Side-chain choices in a minibinder for a bacterial STAS domain protein

The target was a bacterial STAS domain-containing protein: MTGSSIFTLVLTGDTSVKSAQDLLGRLKEAVAGQDAIALDTSEIAQADVTTVQTLLAARRKAEALGKSLTLKGPPGPKLQAVLEGAGFLNPAQPTARFWTEHI

The starting design was an 88-residue minibinder: SSEEEKEELRRELERLRARIAAEVARVGGRDPRGASLLKVMVSRIDFVVETEDEVEELRRELEKLERLFEAFLRGRDPGEIQAELQAG

This is the structural model for those sequences.
Amino acid sequence: MTGSSIFTLVLTGDTSVKSAQDLLGRLKEAVAGQDAIALDTSEIAQADVTTVQTLLAARRKAEALGKSLTLKGPPGPKLQAVLEGAGFLNPAQPTARFWTEHI
Amino acid sequence: SSEEEKEELRRELERLRARIAAEVARVGGRDPRGASLLKVMVSRIDFVVETEDEVEELRRELEKLERLFEAFLRGRDPGEIQAELQAG
Repeated sequence: MTGSSIFTLVLTGDTSVKSAQDLLGRLKEAVAGQDAIALDTSEIAQADVTTVQTLLAARRKAEALGKSLTLKGPPGPKLQAVLEGAGFLNPAQPTARFWTEHI
Repeated sequence: SSEEEKEELRRELERLRARIAAEVARVGGRDPRGASLLKVMVSRIDFVVETEDEVEELRRELEKLERLFEAFLRGRDPGEIQAELQAG
């Protein structure tokens, strides 16, 4: 049964602004094909604020389709540094739980 | 045409980007929370220009960023502005 399984998508390499269109395309394709997706961000080699915005855009797409997009494990070290430095982990931020509630 | 509208909106976003970047330079280290927010807004513009291909979405993003930048200039709290930016 594939419809109830969580599909893990492993993100690697450079996820900054120059890669944003390609990364978003990959995420949208995964969201279109799966009901539940877990993003593994542990091996991201480069990240910036654009990385965060790309992942949140994919989350908004999944929510619009009634699908689940979550993190597998805690944010990887490059992503974590960006989240901390730009204030995304402040509990008052509406998306803070996306980064802290992982599977 | 739709393509002409999108390019015009991207140019408007670039002009807004330039205004925000100038404000980052003006505030410098005197307002670290403000500078951090403004850099997030610059990055948001870069993301939108790179990835968004719909007139309505480009217009919505431009209008939101214009409103939030004006709120910053009037002294609204950077944390509240960032939360509003992320909510949409």

The site consisted of target helices carrying Val17 to Leu24 and Val49 to Arg60, plus a stretch running from a helix end at Gly85 and Ala86 into a loop that reached Thr95. The binder's second helix lay against the helical part, presenting Ser43, Arg44, Phe47 and Thr51. Its fourth helix met target Ala86 and the loop through Gln82, Ala83 and Gln86.

Every structure and binding outcome here came from computation, and none was measured. Each variant was compared with its parent, the best design up to that point.

The first mutation, S43E, replaced a binder serine that rested against target Val49 and hydrogen-bonded to both the backbone and side chain of Thr50. Predicted affinity decreased. The variant could not be placed reliably on the target, so its contacts were unknown. Glutamate is longer, charged and normally unable to donate a side-chain hydrogen bond, so it probably could not stand in for the small hydroxyl.

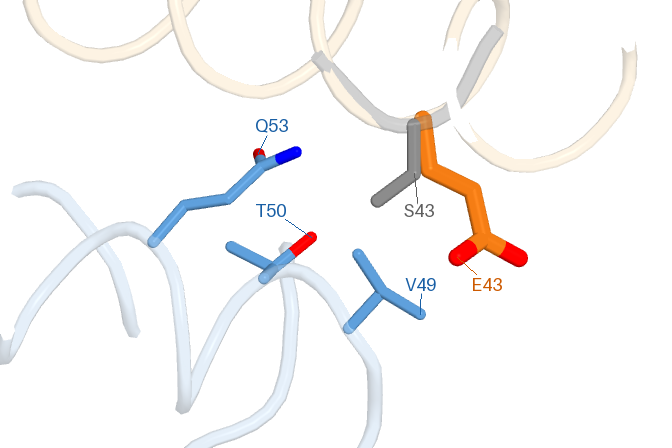
S43E beside target Val49, Thr50 and Gln53, with the old side chain in gray, the new one in orange and target residues in blue. Dashes in these pictures mark polar contacts in a single prediction; some don't hold up in repeat predictions, and the text doesn't count them.

V40M lengthened a second-helix side chain that only grazed target Val49, Gln53, Ala86 and Phe88. This variant was predicted to bind worse and gave no trustworthy model of the complex. Light contact need not mean spare room, and methionine may have been too long for the space among those residues.

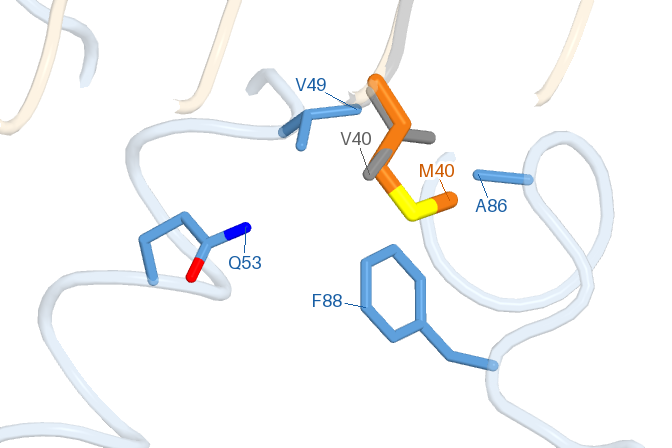
V40M with target Val49, Gln53, Ala86 and Phe88.

On the binder's fourth helix, Q86W exchanged a glutamine that lay against target Phe88 and Pro94 and hydrogen-bonded to Gln93 and Thr95. Predicted affinity fell, and the binding geometry became uncertain. Tryptophan offers more surface for packing, but its rigid ring probably could not reproduce the bonds of an amide, which both donates and accepts.

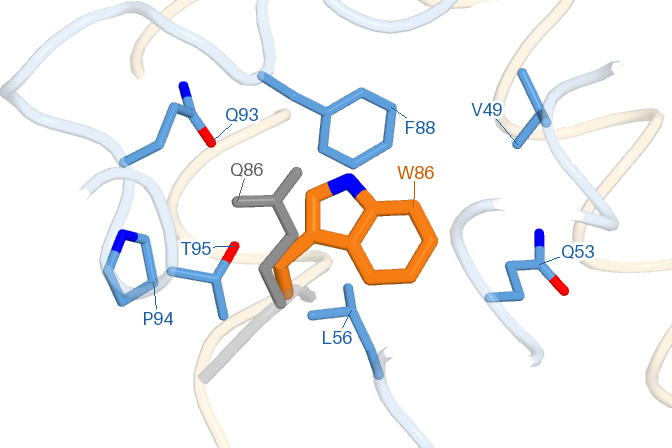
Q86W with nearby target residues, including Phe88, Gln93, Pro94 and Thr95.

D46I put isoleucine in place of a second-helix aspartate that made only faint contact with target Val17. The result was a large decrease in predicted affinity, with no dependable placement of the binder. So slight an original contact did not explain a loss of that size.

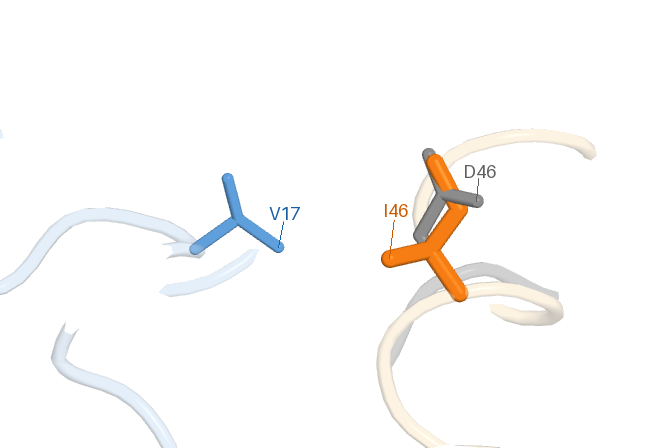
D46I beside target Val17.

A83V added two methyl groups to binder Ala83, whose backbone hydrogen-bonded to target Gln93. The variant was predicted to bind worse, and its modelled complex was too uncertain to read. A backbone bond requires a close approach, which a bulkier side chain may have obstructed.

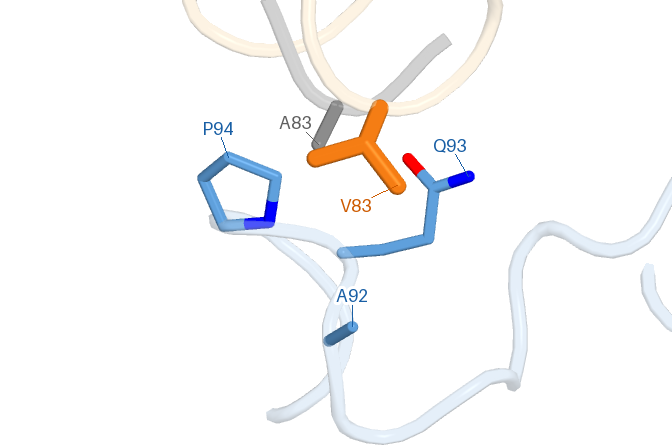
A83V with target Ala92, Gln93 and Pro94.

T51V swapped a hydroxyl for a methyl group where the binder's second helix pressed against target Ala20, Gln21 and Leu24. Predicted affinity increased, and this variant became the parent. Valine touched the same residues, while binder Arg44 gained a hydrogen bond to target Gln53. Threonine and valine have nearly the same shape, so the likely benefit was a better chemical match to the nonpolar alanine and leucine.

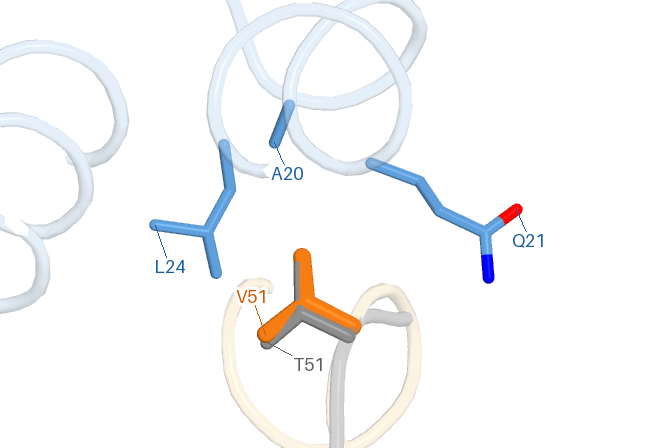
T51V with target Ala20, Gln21 and Leu24.

Next door, E50R reversed the charge of a binder glutamate that leaned on target Val17. Predicted affinity was about the same, and the parent was kept. Arginine still lay against Val17, although binder Arg44 and Gln86 lost their hydrogen bonds to target Gln53 and Gln93, respectively, and binder Phe47 lost its packing against target Ala57. The charge at position 50 seemed to matter little.

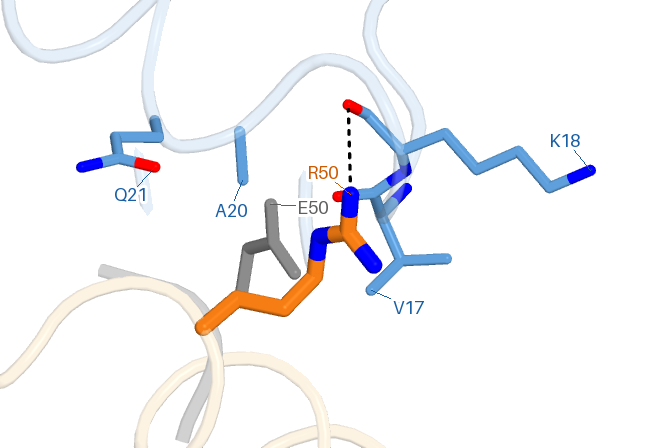
E50R with target Val17, Lys18, Ala20 and Gln21.

V40Y brought an aromatic ring to the spot where binder Val40 brushed target Val49, Gln53, Ala86 and Phe88. It was predicted to bind far worse, and no reliable arrangement of the two proteins emerged. Together with the methionine result, this suggested crowding, with a rigid ring harder to accommodate than a flexible chain.

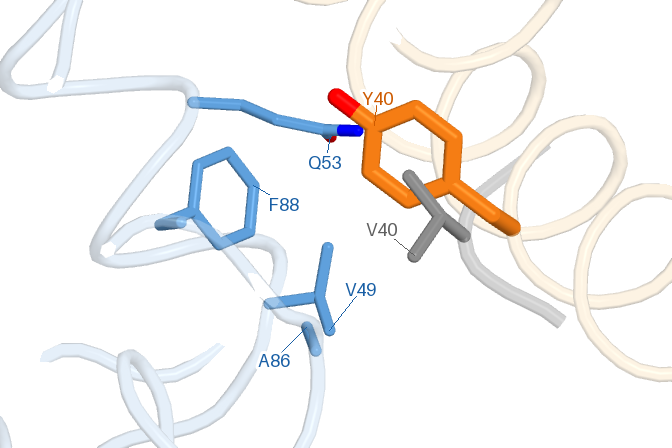
V40Y with target Val49, Gln53, Ala86 and Phe88.

A83N introduced a polar amide at the binder alanine whose backbone bonded to target Gln93. Predicted affinity went down. Asparagine only skimmed target Ala92, Gln93 and Pro94, and the backbone bond was gone. Target Gln93 also lost its packing with binder Gln82 and its hydrogen bond with binder Gln86, while binder Phe47 lost its packing against target Ala20. Since both a polar and a nonpolar replacement had fared worse, size was the likelier problem, perhaps along with alanine's stronger preference for helices.

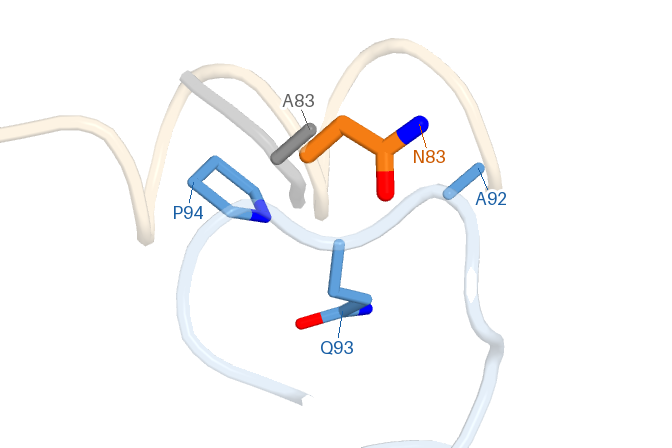
A83N with target Ala92, Gln93 and Pro94.

S36T added a methyl group to a second-helix serine just within reach of target Gly85 and Ala86. The variant was predicted to bind better and became the parent, now carrying both S36T and T51V. Threonine settled against target Ala86, probably filling a small gap while retaining a hydroxyl.

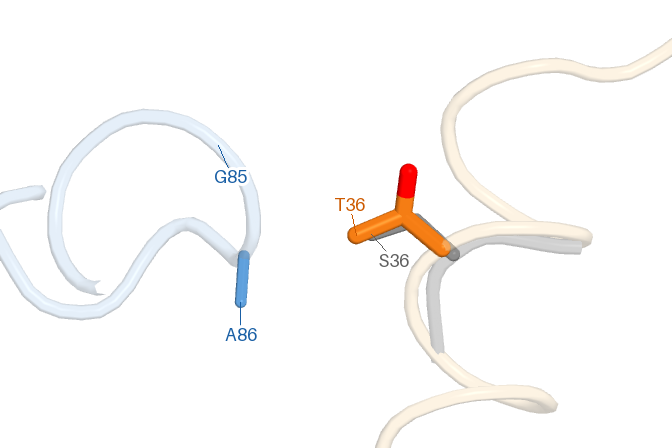
S36T with target Gly85 and Ala86.

E50A trimmed binder Glu50, which in this parent made only glancing contact with target Val17, Lys18, Ala20 and Gln21. Predicted affinity was essentially unchanged, so the mutation was not carried forward. Alanine lightly touched Val17 and Gln21, and binder Ser43 picked up a hydrogen bond to the backbone of target Thr50 that the parent's model lacked. With negative, positive and neutral residues performing alike, position 50 appeared to contribute little.

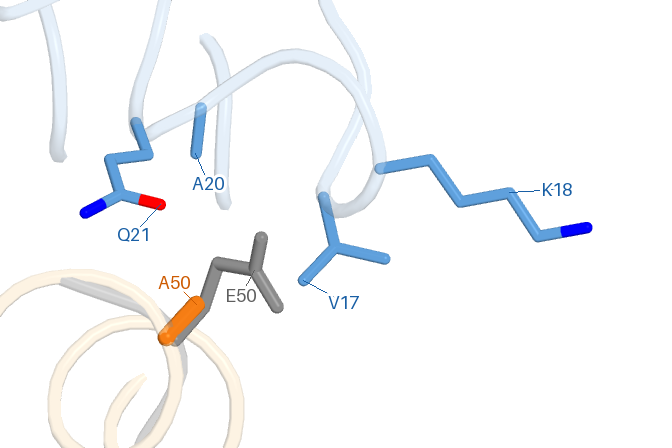
E50A with target Val17, Lys18, Ala20 and Gln21.

V51T restored the original threonine where binder Val51 sat against target Ala20, Gln21 and Leu24. Predicted affinity decreased, and valine stayed. Threonine kept the same neighbors, which again pointed to chemistry: a hydroxyl is costly to remove from water when it finds no hydrogen-bonding partner in return.

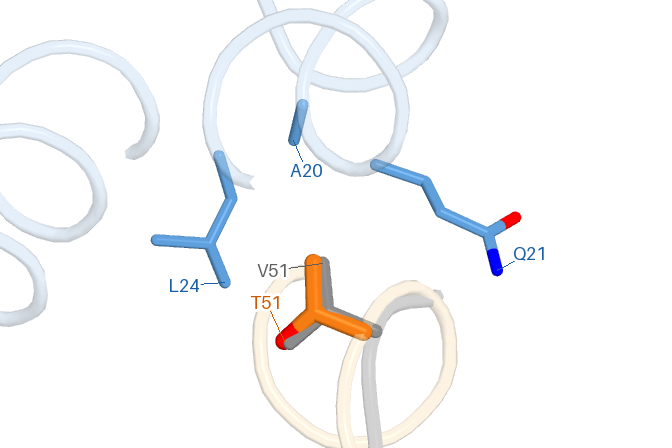
V51T with target Ala20, Gln21 and Leu24.

F47Q replaced the ring of binder Phe47, which in this parent contacted target Ala20, Gln53 and Thr54. Predicted affinity dropped sharply. Glutamine lay against target Thr50 and Gln53 and formed a hydrogen bond to Thr54, but that bond apparently could not make up for the loss of a broad aromatic surface.

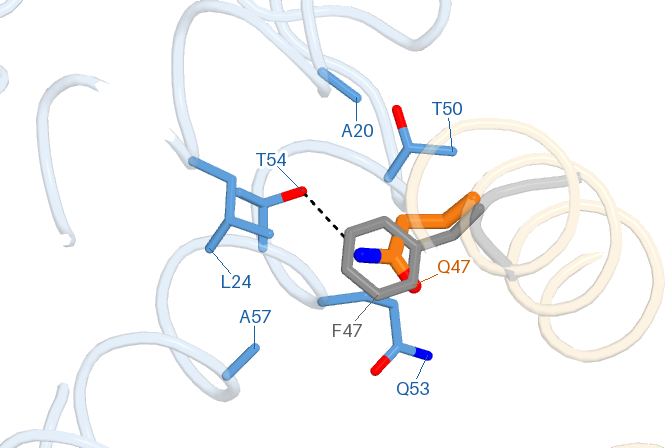
F47Q with target Ala20, Leu24, Thr50, Gln53, Thr54 and Ala57.

D46L placed leucine where binder Asp46 grazed target Val17. This variant was predicted to bind much worse. Leucine made the same marginal contact, so the contacts offered no explanation. Leucine suits helices better than isoleucine, yet both fared badly, suggesting that aspartate's charge or compact polar character mattered.

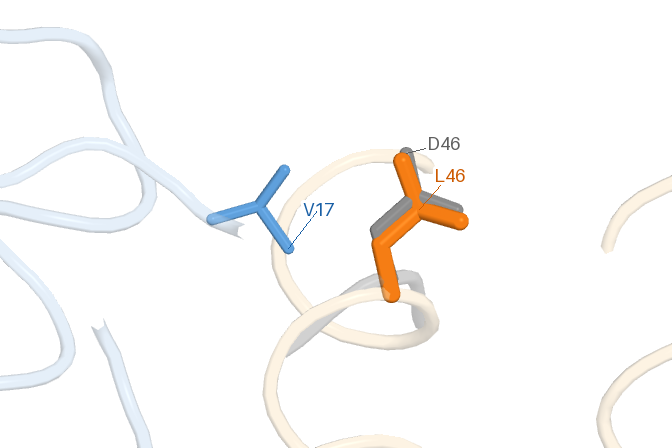
D46L beside target Val17.

F47T put a short, branched residue in place of the binder ring that met target Ala20, Gln53 and Thr54. A large fall in predicted affinity followed. Threonine packed only against Gln53, and binder Val51 lost its packing with target Ala20, although binder Ser43 gained a hydrogen bond to target Thr50. Threonine was probably too small to fill the space the ring had occupied.

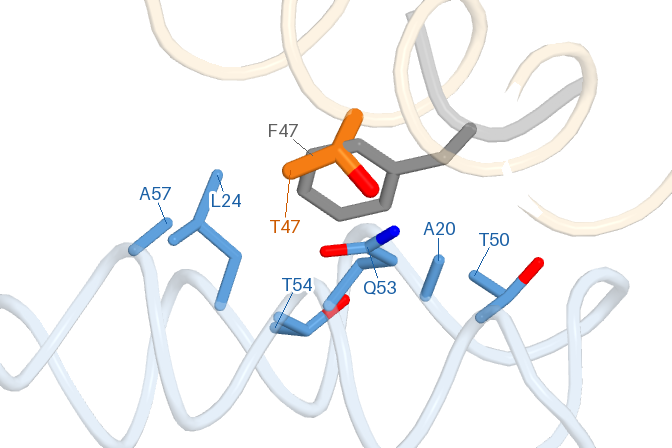
F47T with target Ala20, Leu24, Thr50, Gln53, Thr54 and Ala57.

F47W exchanged that same binder phenylalanine, next to target Ala20, Gln53 and Thr54, for tryptophan. Predicted affinity increased, making this the new parent. Tryptophan spread across target Thr50, Gln53, Thr54 and Ala57 and hydrogen-bonded to Thr54. It seemed to combine the aromatic packing of phenylalanine with the polar contact seen for glutamine, since its indole ring carries an NH donor.

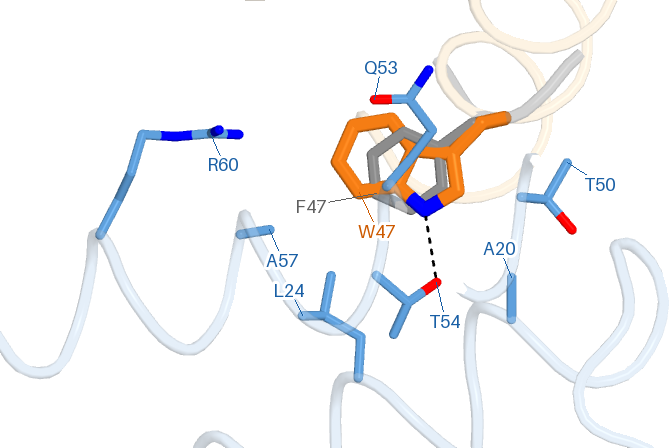
F47W with nearby target residues, including Thr50, Gln53, Thr54 and Ala57.

D46L was then made in the Trp47 parent, where binder Asp46 still only brushed target Val17. Once more the variant was predicted to bind far worse. Leucine gained no real packing, and the unexplained preference for aspartate held with either aromatic residue beside it.

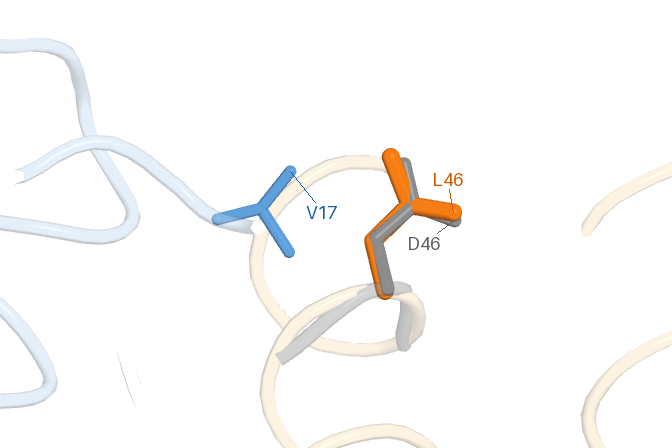
D46L beside target Val17.

The best design overall carried S36T, F47W and T51V, had a confidently modelled interface and was predicted to bind far better than the start. Its sequence was: SSEEEKEELRRELERLRARIAAEVARVGGRDPRGATLLKVMVSRIDWVVEVEDEVEELRRELEKLERLFEAFLRGRDPGEIQAELQAG

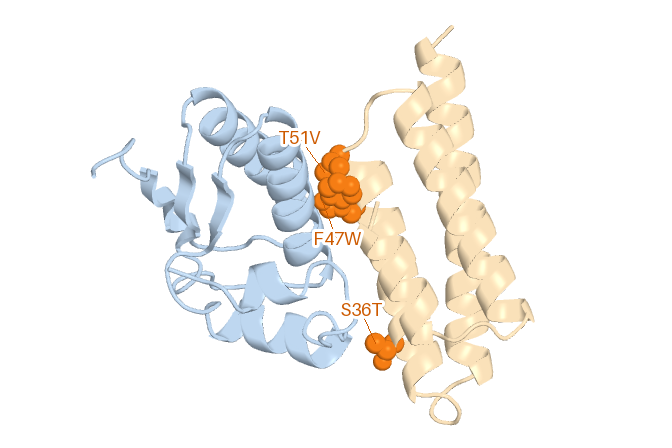
The final complex, with the target in pale blue, the binder in pale orange and side chains that differ from the start as orange spheres.

Against this target, the predictions favored a large aromatic residue at binder position 47, best of all a tryptophan that covered the helix from target Thr50 to Ala57 and bonded to Thr54. They preferred nonpolar valine at binder position 51, facing target Ala20 and Leu24, and threonine at position 36, against target Ala86. Polar contacts completed the modelled interface: binder Ser43 bonded to target Thr50, binder Arg44 to target Gln53 despite the like charge of target Arg60 nearby, and binder Gln82 to the backbone of target Ala86. In the target's loop, Gln93 was held by the backbones of binder Gly79 and Ala83 and by binder Gln86, which also reached target Thr95.

Within the binder, the predictions argued against enlarging Val40, Ser43 or Ala83, trading the amide of Gln86 for a bulky ring, or putting a smaller polar residue at position 47. They also strongly disfavored hydrophobic replacements for Asp46, however little it touched the target, whereas position 50 accepted glutamate, arginine and alanine about equally.